# Designing a minibinder against a DUF1851 protein

The target is a DUF1851 domain-containing protein from Nocardia.

Target sequence: MGTVTSVPFRLIGDLRMDRVMPAWAEHYPRYDTVVGYSDLGHAFLMSSRTGEYGILDPYSPGVKDYGSYTEVTEFVSEVLFDPNVITYVLQPQHVAEIRKRLGPLAADEVYIATPYPFLGGSEAPDAYQKGGVWVFFDLVAQAQDFE

Starting binder: MSFKRKAKIIKKFMKRLRSDEDESPSDANIIAKNIILLFEKLKIQLKKSGGSGGSDDDDDDDSDDDVEVLKALRVEIIAVFAKLKRYFREEERR

In silico complex, binder last:
Amino acid sequence: MGTVTSVPFRLIGDLRMDRVMPAWAEHYPRYDTVVGYSDLGHAFLMSSRTGEYGILDPYSPGVKDYGSYTEVTEFVSEVLFDPNVITYVLQPQHVAEIRKRLGPLAADEVYIATPYPFLGGSEAPDAYQKGGVWVFFDLVAQAQDFE
Amino acid sequence: MSFKRKAKIIKKFMKRLRSDEDESPSDANIIAKNIILLFEKLKIQLKKSGGSGGSDDDDDDDSDDDVEVLKALRVEIIAVFAKLKRYFREEERR
């Protein structure tokens, strides 16, 4: 039994990707559902038709597909708790250093590297700010300029 | 990333900040910091291309247009940030 107070991600109820992340839904039409996000702003995506799950990195940008799972709990156990995903995506130690400086996230907040790394900004722990998750995805889509 | 693409992103972000509604102070600050970074990169890009006194034949016309774009962006950024500064003061009073 692990502690839940420092988990570096949040699961949400299934939300329509085209409503909360419309530019990303248009760009990655394989997925139609958002099931959660990491404290660092990765989106956890799902296809309601195939049960496929993907993790969106908004900074790359890109989605890595992790295959199909019957339930979100299987995606969590098989993907989010995989050591490589923990180390390279969720980055719990990095998140802990950011949280020490900024405090905990409120509902619908993520830690955002500011300015954005793909524009030349730093990902050092002192370069983060808190911001709204859905605003964040919208702004990054504009900065990635795929619309 | 090209000069035109950076300028386009700055303009999109300034349009977002000029909205009278909806941006929290923290979201507005994130937008502003990205604008500042991009603008500094545009200045460096113009200096690197030899905009002053260069005899490079490749892009003289584009270089002159880019200088005028940078000047216009500076004026717009100053105006938007003045509005942002007023917004922060009103938030602190509440």

All structures and binding outcomes here come from computation, and none has been measured.

## Design 1: Ala5 and Glu37

The binder gets alanine in place of Arg5, which hydrogen-bonds to the backbone of target Gln144, and glutamate in place of Leu37, which lies against target Pro115, Leu119 and Gly120. Predicted binding is reduced. Ala5 makes no lasting contact and Glu37 keeps only Pro115. A charge probably suits this nonpolar patch poorly, though the lost hydrogen bond may also matter.

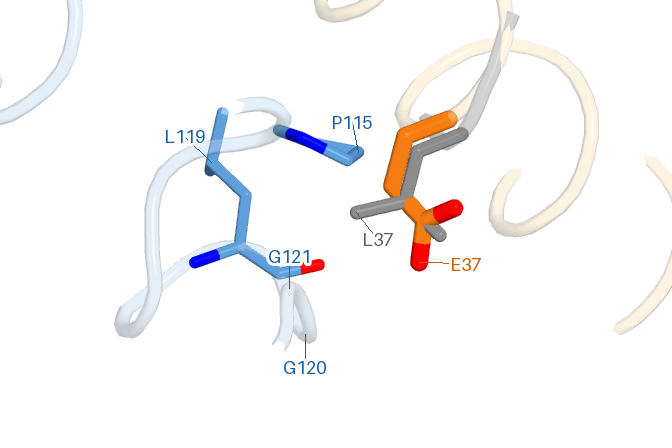
Glutamate in place of Leu37 near target Pro115 and Leu119, with the old side chain gray, the new one orange and target residues blue. These views use one predicted model apiece and draw its polar contacts as dashes; the text goes by what most predictions agree on, which may be fewer bonds.

## Design 2: Phe9 and Lys38

Next come phenylalanine in place of Ile9, which touches target Ala143, and lysine in place of Leu38, which touches target Leu119. Predicted affinity falls sharply, and no reliable complex emerges. The ring may crowd the interface, or the lysine may spoil a hydrophobic contact.

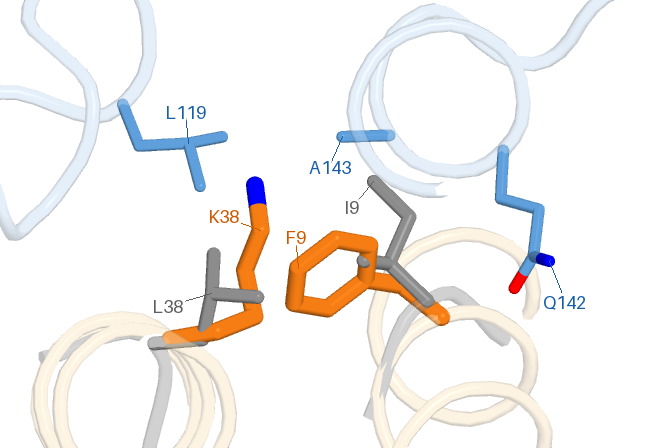
Phenylalanine and lysine in place of Ile9 and Leu38, with target Leu119 and Ala143.

## Design 3: Leu30 and Tyr34

This design has leucine in place of Ile30 and tyrosine in place of Asn34. Ile30 nestles among target Ile112, Thr114, Tyr116 and Gln129, while Asn34 meets target Pro115, Tyr116 and Leu119 and hydrogen-bonds to the Tyr116 backbone. It is predicted to bind far more weakly, with no dependable placement. Both sites have many neighbors and may need a close match in shape.

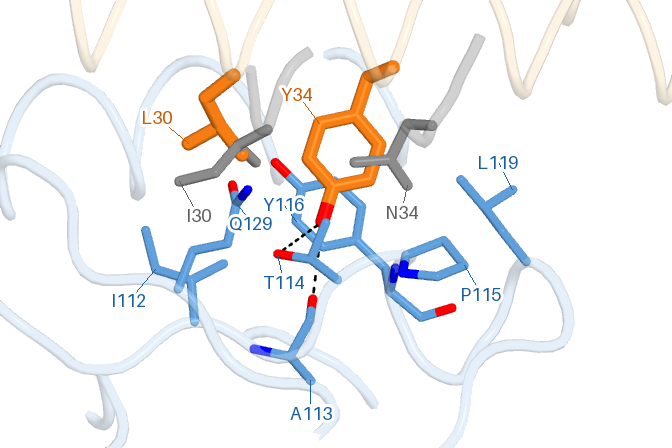
Leucine and tyrosine in place of Ile30 and Asn34, near target Ile112, Thr114 and Tyr116.

## Design 4: Tyr16 and Gln41

The changes are tyrosine in place of Arg16, which forms a salt bridge with target Asp138 and touches Leu139, and glutamine in place of Lys41, which grazes target Leu119 and Gly120. Predicted binding is improved, making this the incumbent.

Tyr16 covers target Val135 and Leu139 and hydrogen-bonds to Asp138, while Gln41 bonds to the backbone of target Leu119. Extra nonpolar packing, the backbone bond or both plausibly outweigh the loss of two salt bridges, since binder Lys12 also lets go of target Asp145.

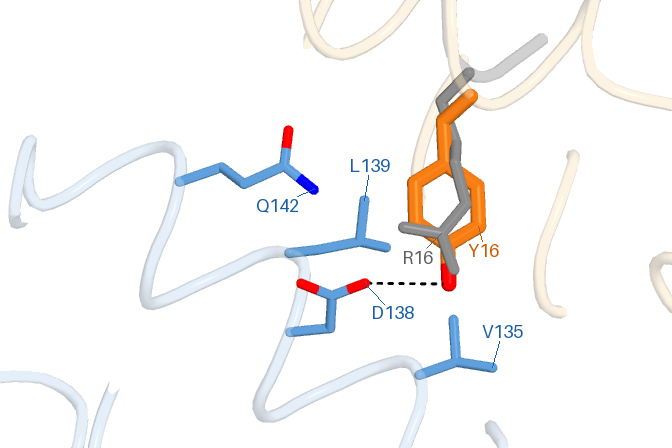
Tyrosine in place of Arg16, beside target Val135, Asp138 and Leu139.

## Design 5: Gln30 and Leu31

With Tyr16 and Gln41 carried forward, the binder receives glutamine in place of Ile30, which contacts target Ile112, Thr114 and Gln129, and leucine in place of Ile31, which contacts target Leu139. Predicted affinity drops steeply, leaving the pose uncertain. Putting an amide into the snug site at 30 seems the likelier cause.

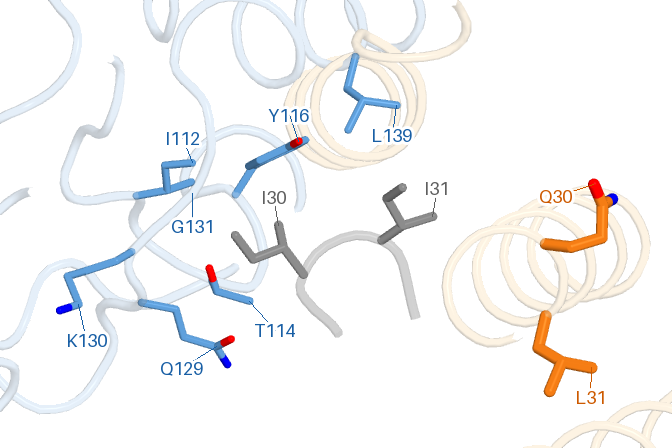
Glutamine and leucine in place of Ile30 and Ile31, overlaid on the earlier pose near target Ile112 and Leu139.

## Design 6: Thr13 and Ser37

Here we have threonine in place of Phe13, which rests on target Tyr116, Leu139 and Ala143, and serine in place of Leu37, on the target's Pro115 loop. Predicted binding is greatly reduced. Thr13 merely brushes target Gln142, and Ser37 keeps Pro115 and bonds to the Leu119 backbone. Binder Lys8, Ile9 and Lys12 gain contacts with target Asp145, but these apparently cannot replace two large hydrophobic side chains.

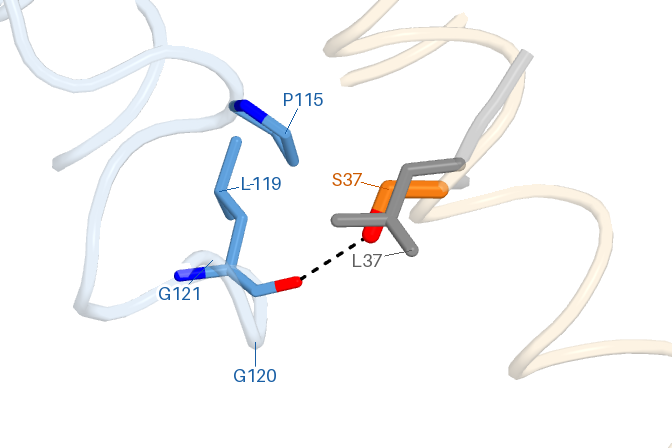
Serine in place of Leu37, beside target Pro115 and Leu119.

## Design 7: Ser27 and Val30

This pair is serine in place of Asp27, which bonds to the backbone of target Gly132 and touches Val135, and valine in place of Ile30, beside target Ile112. The design is predicted to bind much more weakly and cannot be placed reliably. Both replacements are shorter and may fall short of their partners.

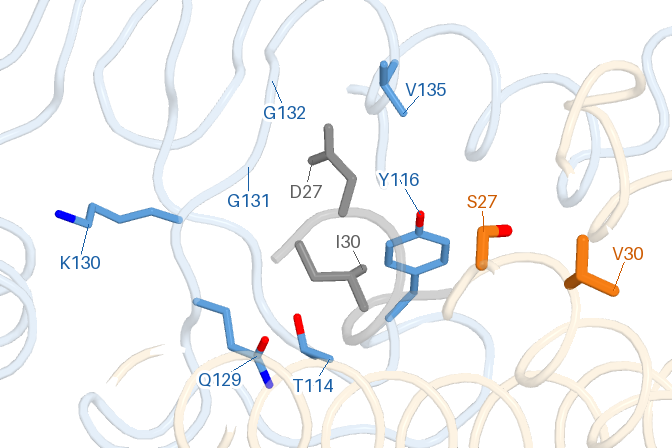
Serine and valine in place of Asp27 and Ile30, overlaid on the earlier pose near target Tyr116 and Gly132.

## Design 8: Trp9 and Asn41

The binder takes tryptophan in place of Ile9, next to target Ala143, and asparagine in place of Gln41, which bonds to the backbone of target Leu119. Predicted affinity falls a long way. Trp9 reaches both Leu119 and Ala143, but binder Phe13 loses target Tyr116, perhaps displaced by the bulky ring. Asn41, one carbon shorter than glutamine, no longer makes the backbone bond.

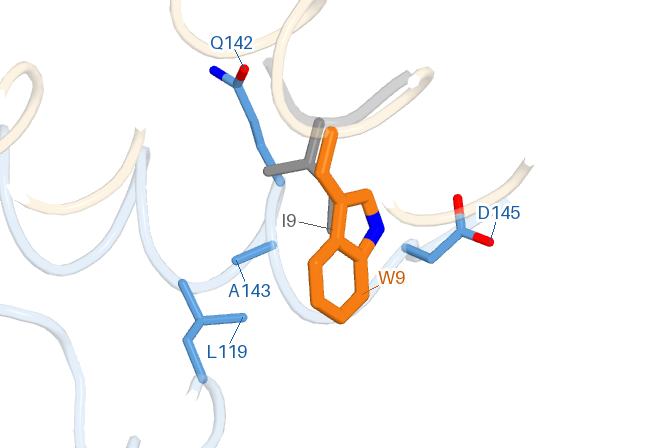
Tryptophan in place of Ile9, near target Leu119 and Ala143.

## Design 9: Phe29 and Glu31

Now it is phenylalanine in place of Asn29, which only skims target Gln129, and glutamate in place of Ile31, against target Leu139. Predicted binding is severely reduced, with no trustworthy pose. A charge beside that leucine could be costly, although the new ring cannot be excluded.

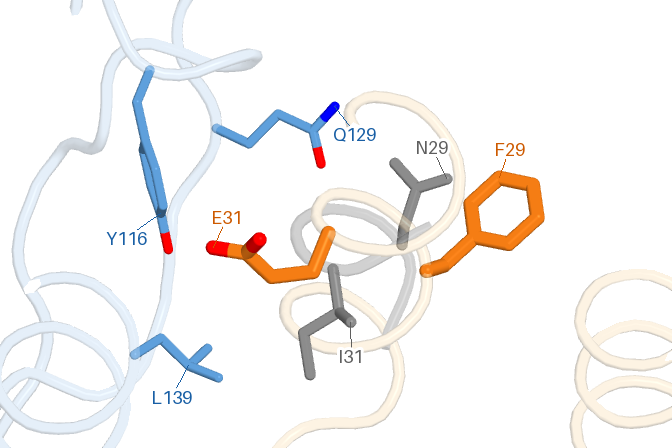
Phenylalanine and glutamate in place of Asn29 and Ile31, overlaid on the earlier pose near target Gln129 and Leu139.

## Design 10: Asn27 and Met34

This design puts asparagine in place of Asp27 and methionine in place of Asn34, the residues bonded to the backbone at target Gly132 and Tyr116, respectively. Predicted affinity plunges and the binding mode is unresolved. Methionine lacks the amide for the Tyr116 bond, and neutral asparagine may be a poorer acceptor than aspartate.

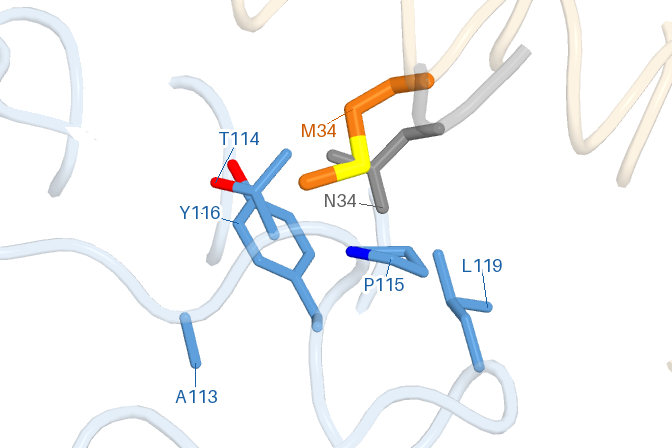
Methionine in place of Asn34, near target Pro115, Tyr116 and Leu119.

## Design 11: Leu27 and Thr31

The changes are leucine in place of Asp27, at target Gly132 and Val135, and threonine in place of Ile31, at target Leu139. The binder is predicted to bind far more weakly, without a settled position. Leucine's side chain cannot hydrogen-bond, which may explain this, though threonine could contribute.

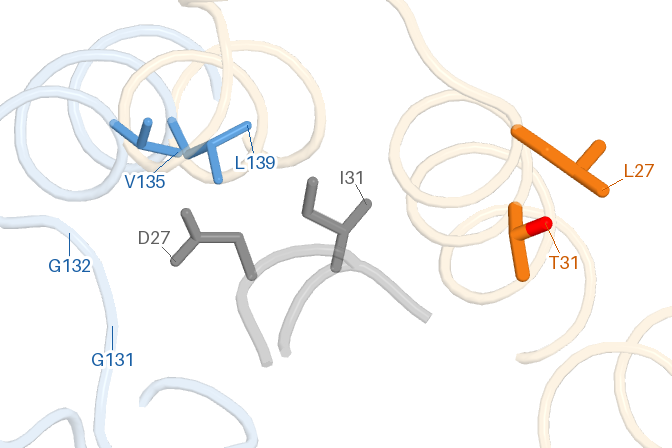
Leucine and threonine in place of Asp27 and Ile31, overlaid on the earlier pose near target Gly132 and Leu139.

## Design 12: Lys34 and Ile37

Next are lysine in place of Asn34 and isoleucine in place of Leu37, both of which contact target Pro115 and Leu119. Predicted binding is heavily reduced, and no convincing complex forms. A long, charged residue at 34 looks more disruptive than swapping leucine for its isomer, but neither is tested alone.

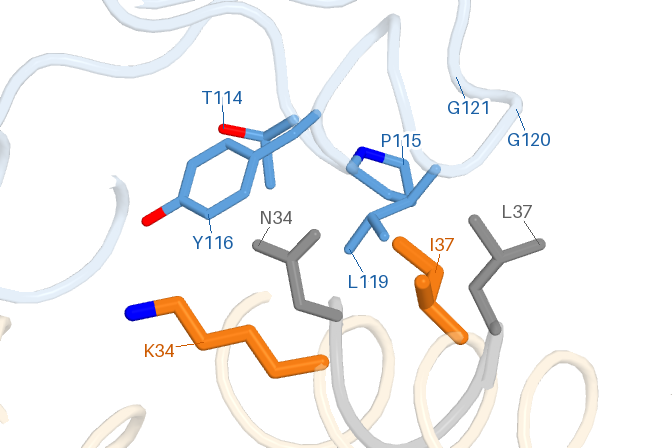
Lysine and isoleucine in place of Asn34 and Leu37, overlaid on the earlier pose near target Pro115 and Leu119.

## Design 13: Tyr5 and Tyr37

The binder gets tyrosine in place of both Arg5 and Leu37. Arg5 now bonds to the backbone of target Ala143 and Gln144 and touches Asp145, while Leu37 covers target Pro115, Leu119 and Gly120. Predicted binding is essentially unchanged, so the incumbent stays.

Tyr5 retains the Ala143 bond, and Tyr37 keeps all of leucine's packing while bonding to the Gly120 backbone. Other shifts may cancel out: binder Lys12 regains target Asp145, for example, while binder Ile30 loses target Thr114.

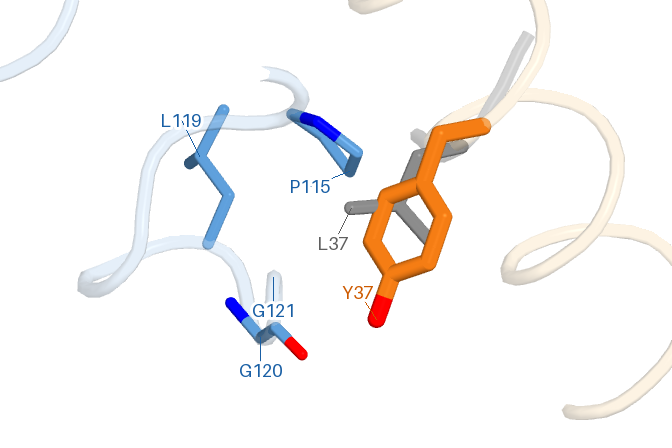
Tyrosine in place of Leu37, against target Pro115, Leu119 and Gly120.

## Design 14: Ala31 and Arg87

This design has alanine in place of Ile31, which touches target Leu139, and arginine in place of Tyr87, which has no stable target contact in the binder's third helix. Predicted affinity rises, and it becomes the incumbent.

Ala31 hardly reaches Leu139 and Arg87 stays off the interface, while binder Lys12 picks up target Gln142 and the Asp145 salt bridge. That bridge also returns in designs 6 and 13, so the contacts do not clearly explain the gain. Position 31 evidently does not need bulk.

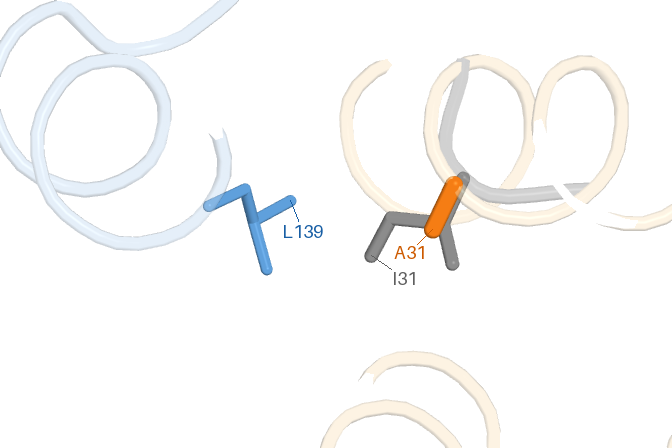
Alanine in place of Ile31, near target Leu139.

## Design 15: Phe8 and Glu30

Keeping Ala31 and Arg87, the binder takes phenylalanine in place of Lys8, which pairs with target Asp145, and glutamate in place of Ile30, among target Ile112, Thr114, Tyr116 and Gln129. Predicted affinity falls drastically and the pose is indeterminate. Losing a salt bridge and burying a charge are both plausible causes.

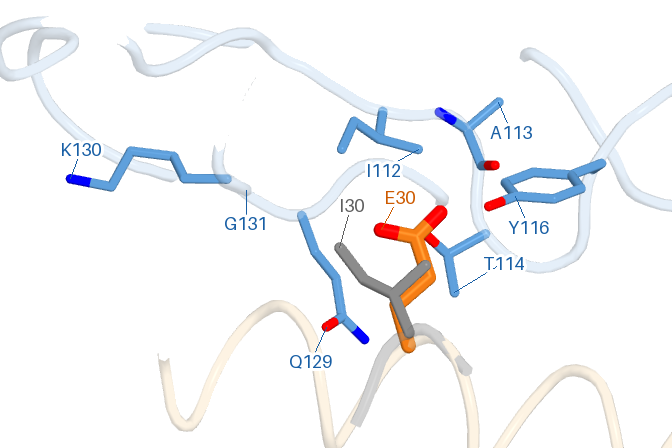
Glutamate in place of Ile30, overlaid on the earlier pose near target Ile112, Tyr116 and Gln129.

## Design 16: Ala49 and Pro58

The changes are alanine in place of Ser49, in the binder's second helix, and proline in place of Asp58, in a loop; neither original residue holds a target contact. Predicted binding is about the same, and the incumbent remains. The replacements also stay clear of the target, which probably explains it.

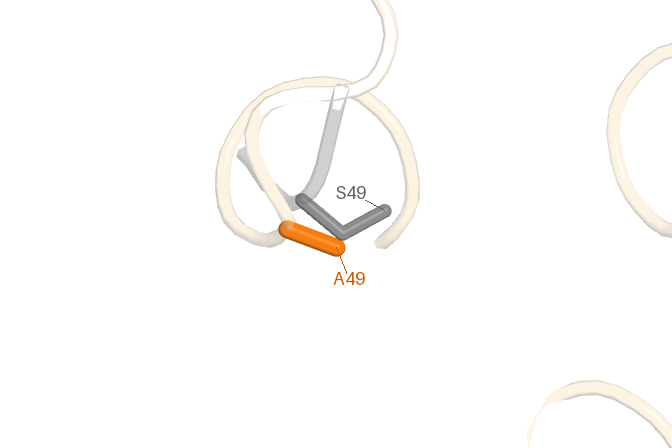
Alanine in place of Ser49, with no target residue close enough to show.

## Design 17: Met9 and Tyr34

This design combines methionine in place of Ile9, at target Ala143, with tyrosine in place of Asn34, which bonds to the backbone of target Tyr116. It is predicted to bind much more weakly, with no credible pose. Tyr34 is shared with design 3, suggesting, without isolating it, that the ring fits badly there.

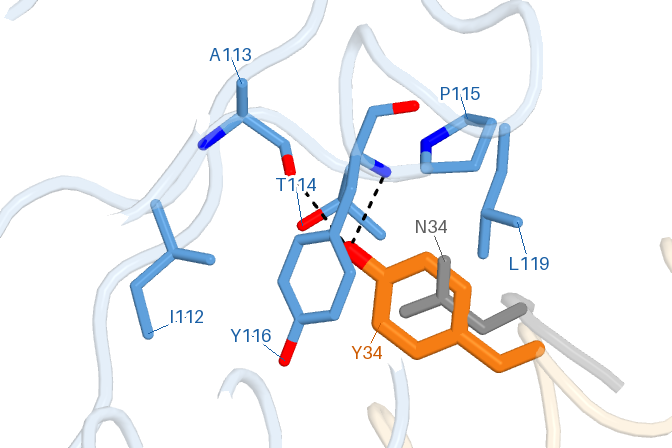
Tyrosine in place of Asn34, near target Pro115, Tyr116 and Leu119.

## The overall best design

Design 14 comes out on top, carrying Tyr16, Ala31, Gln41 and Arg87. It is predicted to bind more tightly than the starting binder, with a confidently modelled interface.

Final binder: MSFKRKAKIIKKFMKYLRSDEDESPSDANIAAKNIILLFEQLKIQLKKSGGSGGSDDDDDDDSDDDVEVLKALRVEIIAVFAKLKRRFREEERR

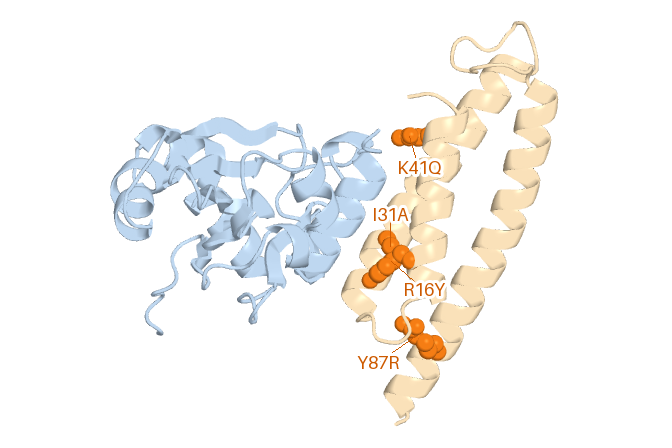
The final complex, with the target pale blue, the binder pale orange and side chains that differ from the start as orange spheres.

## What this target wants from a binder

Every change comes paired with another, so preferences at single positions are inferences.

On the binder's first helix, the predictions favor aromatic Phe13 and Tyr16 over the target's nonpolar surface at Tyr116, Val135, Leu139 and Ala143. Compact, hydrophobic Ile9 sits alongside, and positively charged Lys8 and Lys12 meet target Asp145.

On the second helix, they favor Ile30 in the site beside target Ile112, with Asp27, Asn34 and Gln41 bonding to the target backbone at Gly132, Tyr116 and Leu119. Every design that replaces one of these four has much weaker predicted binding. Binder Leu37 and Leu38 cover the target's Leu119 region, with tyrosine tolerated at 37, and a small alanine suffices at 31.

The predictions argue against charges on the nonpolar patches, large rings at binder positions 9 and 34, small polar residues at 13 and 37, and giving up the hydrogen bonds to the target's backbone at Gly132, Tyr116 and Leu119.